Target, an alpha fucosidase A-like C-terminal domain-containing protein from unclassified Acidobacteriota (possibly one domain of it): MLLQSHAGAIHLLPAAPKAWADGEFRGLRARGGVELDLTWRGGKATVAMLRPSVSGVQRIRAPNGQRVAAITSGGASVRFAWDGDGAVVTLESGHVYEVSFSAM

Starting binder, a nanobody: QVQLVESGGGLVQPGGSLRLSCAASGFTFSSYSMNWVRQPPGKGLEWVSAIFPDGGPEYYADSVEGRFTIIRDNDKKMVYLQMTSLKTEDTAVYYCARVEDDDGIPIGHDPIPEGQGTQVTVSS

The two are predicted to dock like this:
Amino acid sequence: MLLQSHAGAIHLLPAAPKAWADGEFRGLRARGGVELDLTWRGGKATVAMLRPSVSGVQRIRAPNGQRVAAITSGGASVRFAWDGDGAVVTLESGHVYEVSFSAM
Amino acid sequence: QVQLVESGGGLVQPGGSLRLSCAASGFTFSSYSMNWVRQPPGKGLEWVSAIFPDGGPEYYADSVEGRFTIIRDNDKKMVYLQMTSLKTEDTAVYYCARVEDDDGIPIGHDPIPEGQGTQVTVSS
Repeated sequence: MLLQSHAGAIHLLPAAPKAWADGEFRGLRARGGVELDLTWRGGKATVAMLRPSVSGVQRIRAPNGQRVAAITSGGASVRFAWDGDGAVVTLESGHVYEVSFSAM
Repeated sequence: QVQLVESGGGLVQPGGSLRLSCAASGFTFSSYSMNWVRQPPGKGLEWVSAIFPDGGPEYYADSVEGRFTIIRDNDKKMVYLQMTSLKTEDTAVYYCARVEDDDGIPIGHDPIPEGQGTQVTVSS
């Protein structure tokens, strides 16, 4: 369960363990000053909560077989761009972002 | 027929500038975010920049942030990429690409080339 972050990208686990059907991690730290919580069910990510300590552009990669479906903050949609299997989005410090996923 | 026609490429020295153009037709332009993607020699496709239908945030790849500016003209159905401070690493075929925008949510497929692209070569 390794988060990777390079050049502003956050890569959510590329291989969730098969034995982990449902679960969560809370307070994971990624490069770029982002703390996150991750929830999954049936081996698939359901939601990630991102808390940036530094404002900036982040790249988020979904687990295999999934893509970023929506990003919200305070209930409002946040625009993001698809970059291959990743999402590119500006995250502002002091805000909480909810990232949801769908099948590819 | 959807058409995206790229132009404005050329040979330029490092530090130089170019402005790429993309003429769009055959679809409802205002329903799409427009993107630039590029393919360097011998490499796969790289996303460069995106701009939303209502002017929303512009996004850039880290490697071009601060040097490239994406611009759209919905009346003329044009997208531009203003490139400055060009580096040899910017050498590529550049394509514009579209992603359907459903009220701020991208739908469909990733931005992929639909035109022939325009060659940018940065060399001393």

The site comprised the target's S77–G84 loop and nearby strand residues, including R67, A69 and V88–T90. It offered both nonpolar surface (F80, A81, W82, V88) and charged side chains (R67, R79, D83).

All structures and binding outcomes described here came from computation, with no experimental measurement behind them. Numbering is sequential along each chain and follows no antibody scheme. Every mutation was made in the nanobody, and each mutant was compared with its parent, the best design up to that point.

## Mutant 1: G56E/Y59F

G56E/Y59F greatly improved the modelled interface. Binder Y59 had rested against target F80, A81 and V88–T90 while hydrogen bonding to the backbone of target R79 and T90. Phenylalanine, lacking the hydroxyl, gave up those bonds and the T90 contact but kept the other packing. Binder position 56 only grazed target R79, before and after.

This largely nonpolar patch may suit a plain ring, since burying a hydroxyl means stripping away its water, although the two mutations were not tested separately. The mutant became the parent.

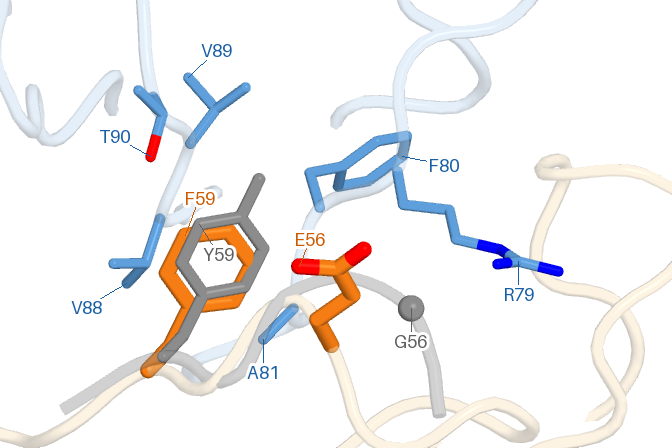
Y59F and G56E near target R79–A81 and V88–T90, with old side chains in gray, new ones in orange and target residues in blue. These views use one predicted model apiece and draw its polar contacts as dashes; the description keeps to bonds found in a majority of the models.

## Mutant 2: F59Y/G108L

Predicted affinity decreased sharply with F59Y/G108L. In the parent, binder F59 covered the nonpolar patch and G108 made a backbone hydrogen bond with target R67. The mutant could not be placed reliably, so its contacts were unknown. The restored hydroxyl may have been costly, or leucine may have disfavored a backbone shape open to glycine.

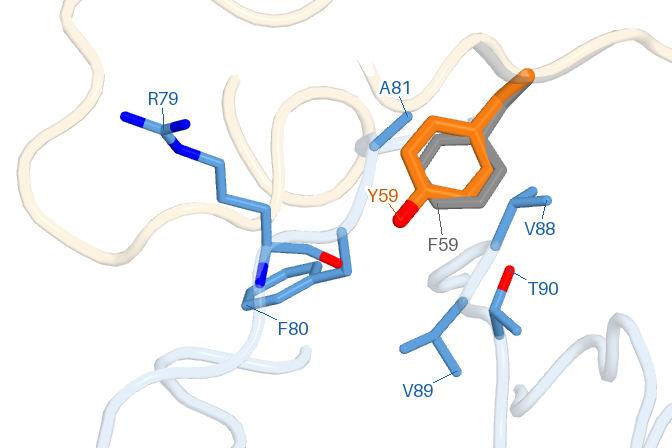
F59Y overlaid on the parent's pose, beside target R79–A81 and V88–T90.

## Mutant 3: F59Y/P106V

F59Y/P106V was predicted to impair binding severely. Tyrosine regained its hydrogen bonds to the backbone of target R79 and T90. Binder P106 had lain against target F80 and W82, whereas valine met R79 and W82. Elsewhere, a backbone hydrogen bond formed between binder E56 and target R79, and another vanished between binder D103 and target S77. Extra hydrogen bonds therefore did not guarantee a better prediction.

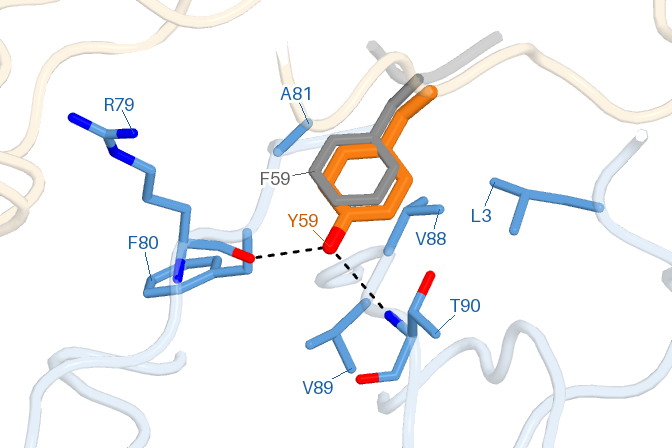
F59Y among target L3, R79–A81 and V88–T90.

## Mutant 4: V99Y/P111W

Computed binding went down steeply with V99Y/P111W. Both binder positions had faced target W82, V99 closely and P111 only lightly. No dependable arrangement emerged for the mutant, but two large aromatic side chains plausibly overcrowded the space around that tryptophan.

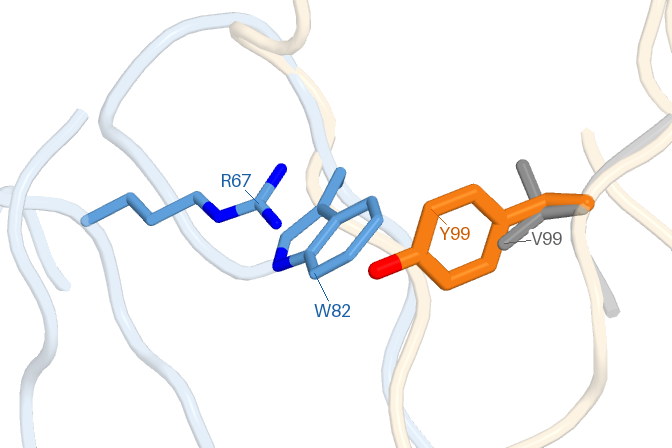
V99Y superimposed on the parent's pose, with target R67 and W82.

## Mutant 5: G104F/I107V

The predicted effect of G104F/I107V was strongly negative. Binder G104 had just skimmed target S77–R79, and binder I107 had brushed target W82. Such faint contacts explained little, and the mutant's placement was uncertain. Glycine may have mattered for its small size or backbone freedom.

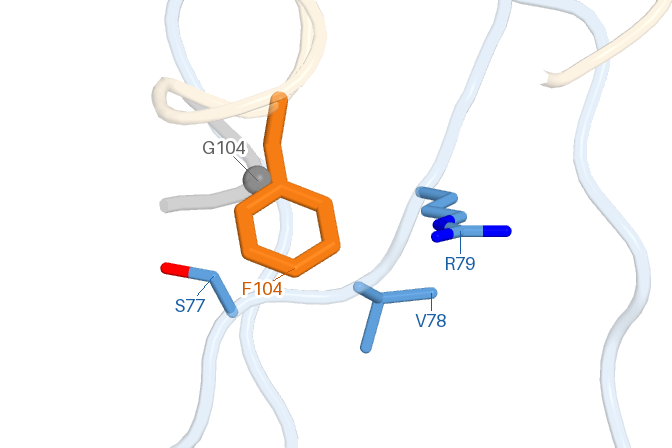
G104F next to target S77, V78 and R79.

## Mutant 6: I105L/P111F

With I105L/P111F, the modelled interface deteriorated markedly. Binder I105 had lightly touched target A69 and S77, as had binder P111 with target W82, and neither replacement held a consistent contact. Binder E56 gained a backbone hydrogen bond to target R79, but those from binder D103 and G108 to target S77 and R67, respectively, disappeared. This suggested that the mutations had shifted the nanobody's long CDR3 loop, which carried both.

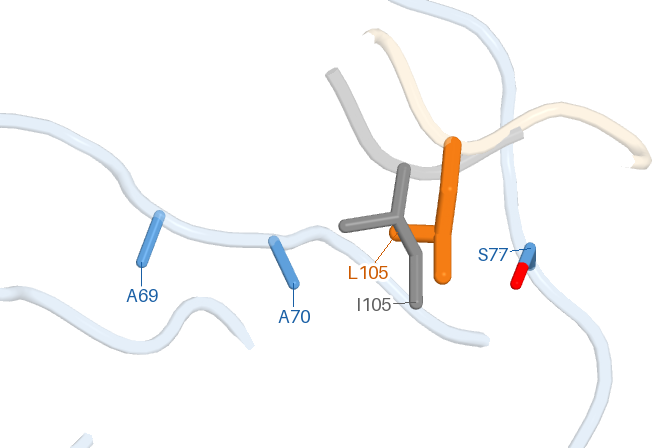
I105L with target A69, A70 and S77.

## Mutant 7: F52L/P53G

Predicted affinity increased with F52L/P53G. Binder F52 had leaned on target R79 and F80, while leucine kept only R79. Glycine lost the marginal contact that binder P53 had made with target R79.

The changes spread further. Binder G104 formed a backbone-to-backbone hydrogen bond with target F80, binder I105 settled against that same residue, and binder E56 gained a backbone hydrogen bond to target R79. In exchange, binder W47 left target A81, binder D101 lost its salt bridge to target R79, and binder D103 lost its bond to target S77.

A smaller side chain beside a more flexible backbone may have let CDR3 move onto target F80, though neither mutation could be credited alone. Both were carried forward in the new parent.

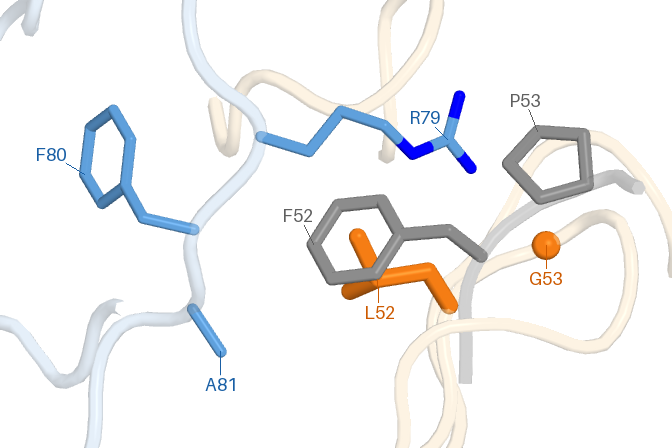
F52L and P53G beside target R79, F80 and A81.

## Mutant 8: F59Y/P106V

On the new parent, F59Y/P106V again had a strongly negative predicted effect. Binder F59 had contacted target F80, A81, V88 and V89, and binder P106 had contacted target F80–W82. This time the pair yielded no trustworthy complex, so the changes at binder positions 52 and 53 had apparently not made it tolerable.

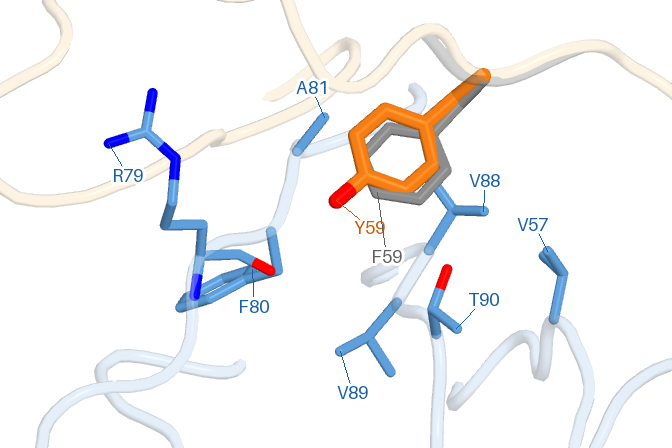
F59Y laid over the parent's pose, near target V57, R79–A81 and V88–T90.

## Mutant 9: F59V/D110V

F59V/D110V sent computed binding far down. Binder D110 had formed a salt bridge with target R67 and sat against target G84. Valine could supply neither that negative charge nor, probably, the reach of binder F59 across the nonpolar patch. Either loss could have left the binding mode unresolved, as it was here.

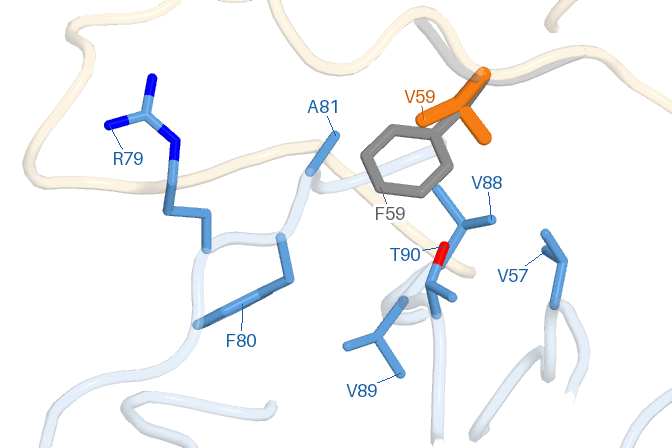
F59V in the parent's pose, facing target R79–A81 and V88–T90.

## Mutant 10: E56Y/F59W

The modelled interface deteriorated greatly with E56Y/F59W. Binder E56 had made a backbone hydrogen bond with target R79, next to the patch under binder F59. The mutant's contacts could not be established. Tryptophan may have been too bulky for the patch, and tyrosine removed a negative charge near the arginine.

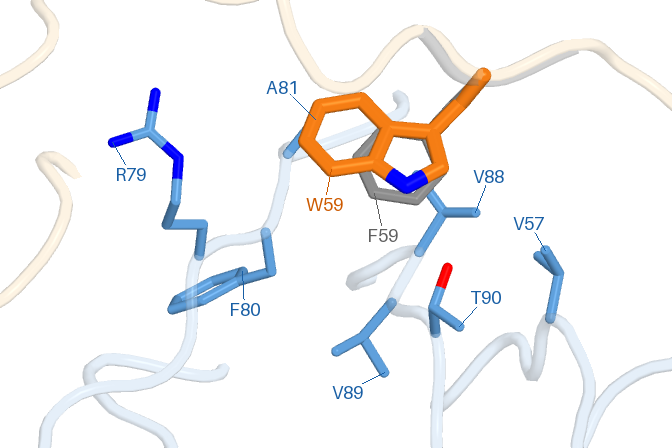
F59W mapped onto the parent's pose, with target R79–A81 and V88–T90.

## Mutant 11: P106I/H109G

P106I/H109G brought a large decrease in predicted affinity. Binder P106 had nestled against target F80–W82, while binder H109 hardly reached target R67 and W82. The mutant found no convincing orientation. Proline restricts a backbone and glycine frees it, so both mutations may have loosened CDR3.

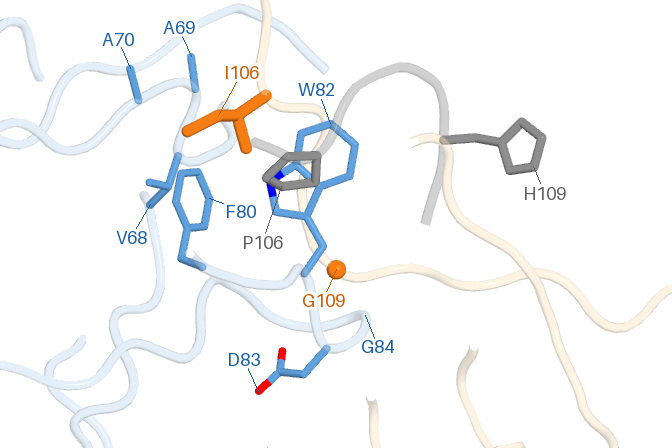
P106I and H109G overlaid on the parent's pose, near target V68–A70, F80 and W82–G84.

## Mutant 12: A50F/G104R

A50F/G104R was predicted to impair binding substantially. Binder A50 had scarcely met target A81, and binder G104 had bonded to target F80 through both backbones. With no reliable model, crowding was only an inference: each mutation put a large side chain where a very small one had approached the target loop.

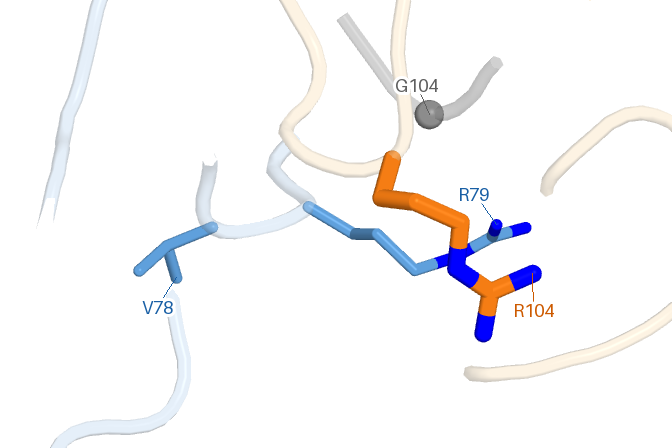
G104R set in the parent's pose, beside target V78 and R79.

## Mutant 13: E56G/P106I

Computed binding went down sharply for E56G/P106I. The mutations removed the glutamate near target R79 and the proline against target F80–W82, and the resulting geometry was uncertain. Isoleucine is also nonpolar, which hinted that hydrophobicity alone was insufficient at binder position 106, although E56G may have contributed.

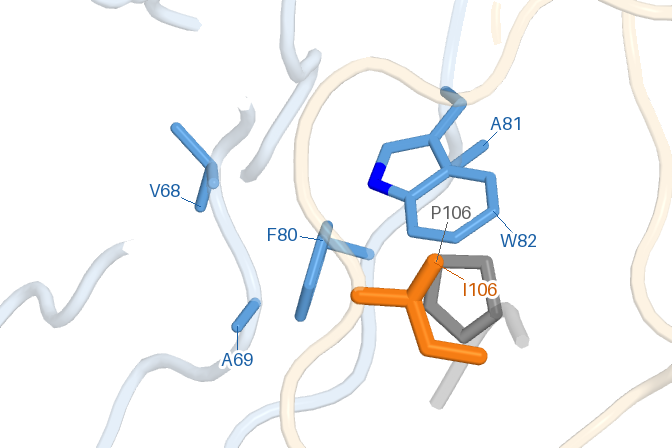
P106I superimposed on the parent's pose, with target V68, A69 and F80–W82.

## Mutant 14: F59Y/H109G

For F59Y/H109G, the predicted effect was heavily negative. No clear docking replaced the parent's fit of binder F59 against the nonpolar patch. Binder H109 had made little contact, which pointed toward the hydroxyl, but glycine could also have unsettled the loop.

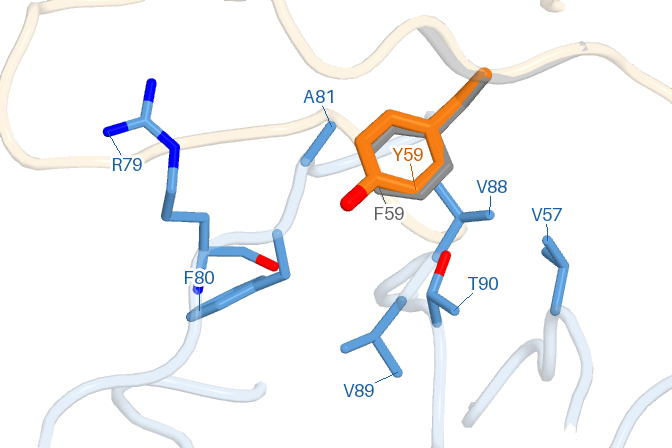
F59Y in the parent's pose, alongside target R79–A81 and V88–T90.

## Mutant 15: F59Y/P106I

Predicted affinity decreased greatly with F59Y/P106I. Binder F59 and P106 had both touched target F80 and A81, so the pair may have disturbed the same short stretch from two directions. The model was too uncertain to show new contacts.

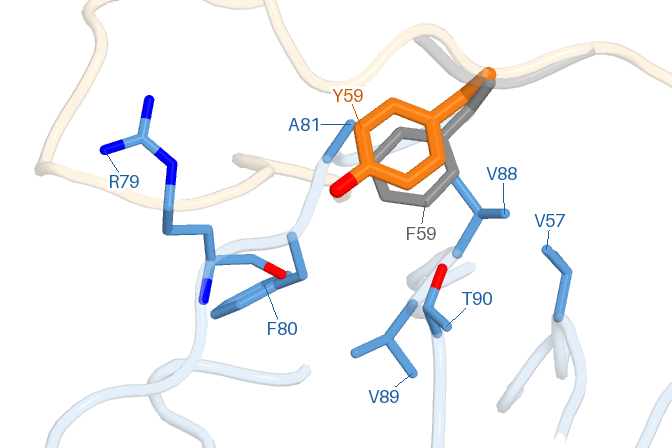
F59Y placed on the parent's pose, near target V57, R79–A81 and V88–T90.

## Mutant 16: P106I/I107P

P106I/I107P made the modelled interface deteriorate severely. The swap moved proline from its seat on target F80–W82 to a position that had only brushed W82, and no credible complex resulted. Since composition was unchanged, the order of these residues evidently mattered.

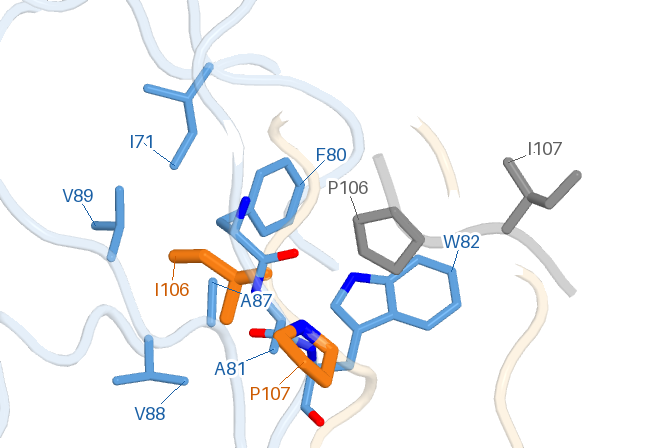
P106I and I107P overlaid on the parent's pose, with target I71, F80–W82 and A87–V89.

## Mutant 17: E56L/F59M

E56L/F59M had a large negative predicted effect. Leucine removed the charge near target R79, and methionine replaced the ring lying on target F80, A81, V88 and V89. Their contacts remained undetermined, but a flexible chain may cover that patch less well than a flat, rigid ring.

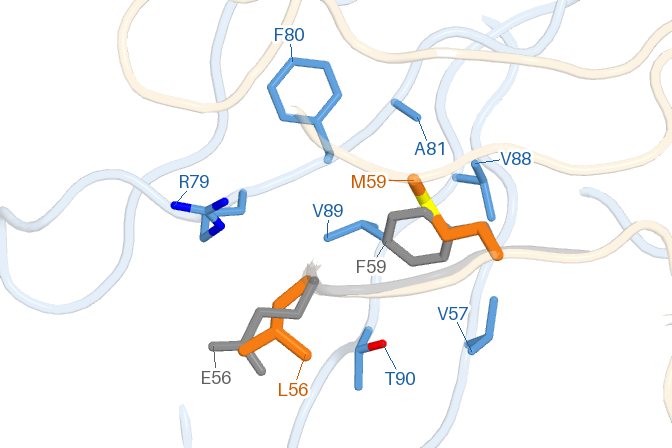
F59M and E56L in the parent's pose, near target R79–A81 and V88–T90.

## Mutant 18: P106F/H109L

With P106F/H109L, computed binding went far down. Binder P106 had adjoined the aromatic target residues F80 and W82, with binder H109 at the fringe of the interface. The mutant could not be positioned with confidence. Phenylalanine might seem a natural partner for those rings, but it is larger than proline and lacks its backbone constraint.

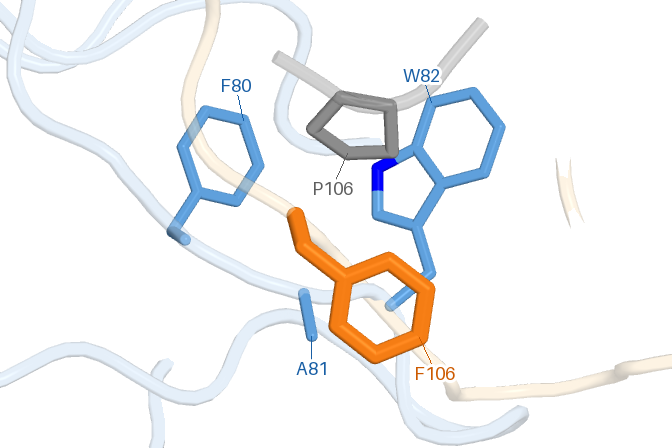
P106F laid over the parent's pose, beside target F80, A81 and W82.

## Mutant 19: P106I/G108P

P106I/G108P was predicted to impair binding greatly. Besides replacing the proline on target F80–W82, it altered the glycine whose backbone bonded to target R67. No well-defined complex emerged. Proline at binder position 108 may have forced the loop out of the shape that bond required.

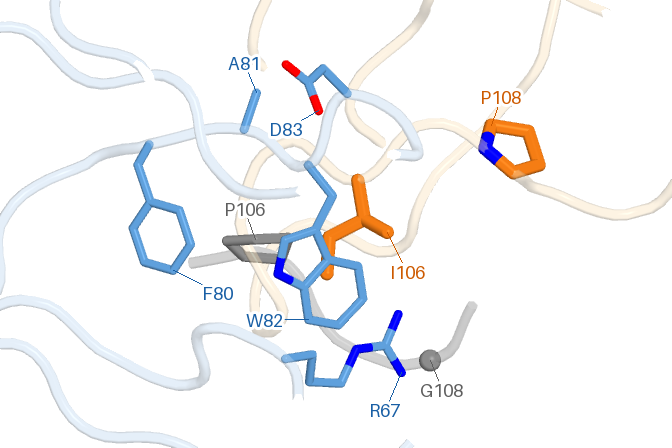
P106I and G108P mapped onto the parent's pose, with target R67 and F80–D83.

## The overall picture

The best design was mutant 7, which carried F52L/P53G/G56E/Y59F relative to the start. Its interface was confidently modelled, and its predicted binding was far better than that of the starting nanobody.

Its sequence: QVQLVESGGGLVQPGGSLRLSCAASGFTFSSYSMNWVRQPPGKGLEWVSAILGDGEPEFYADSVEGRFTIIRDNDKKMVYLQMTSLKTEDTAVYYCARVEDDDGIPIGHDPIPEGQGTQVTVSS

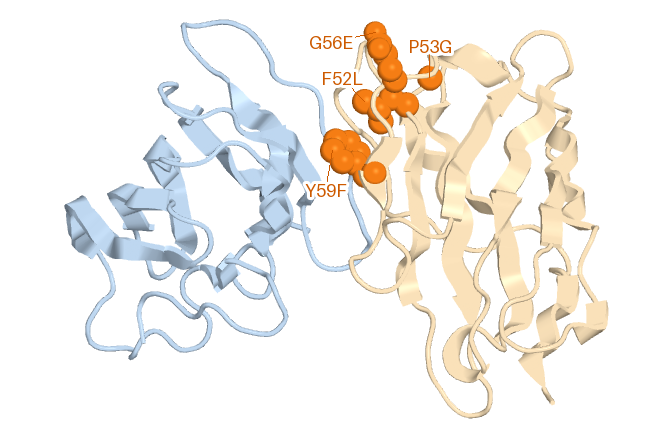
The whole final complex, with the target in pale blue, the binder in pale orange and side chains that differ from the start as orange spheres.

The predictions favored a binder that covered the target's F80–W82 stretch and neighboring strand with closely fitting nonpolar groups. Binder F59 lay on target F80, A81, V88 and V89, and binder P106 on target F80–W82. Around them, binder I105 met target F80, binder V99 and P111 met target W82, and binder W47 met target D83 and V88.

The favored design also paired the target's arginines with acidic side chains, binder D54 with target R79 and binder D110 with target R67. Backbone hydrogen bonds joined binder E56, G104 and G108 to target R79, F80 and R67, respectively. Beside target R79, the binder pair L52 and G53 was preferred to phenylalanine and proline.

Because mutations always came in pairs, preferences at single positions remained inferences. Within that limit, the predictions favored keeping phenylalanine at binder position 59, proline at 106, glycine at 104 and 108, and acidic residues near the arginines. They argued against tyrosine, tryptophan, valine or methionine at 59, against valine, isoleucine or phenylalanine at 106, and against added bulk at 50, 99, 104 or 111.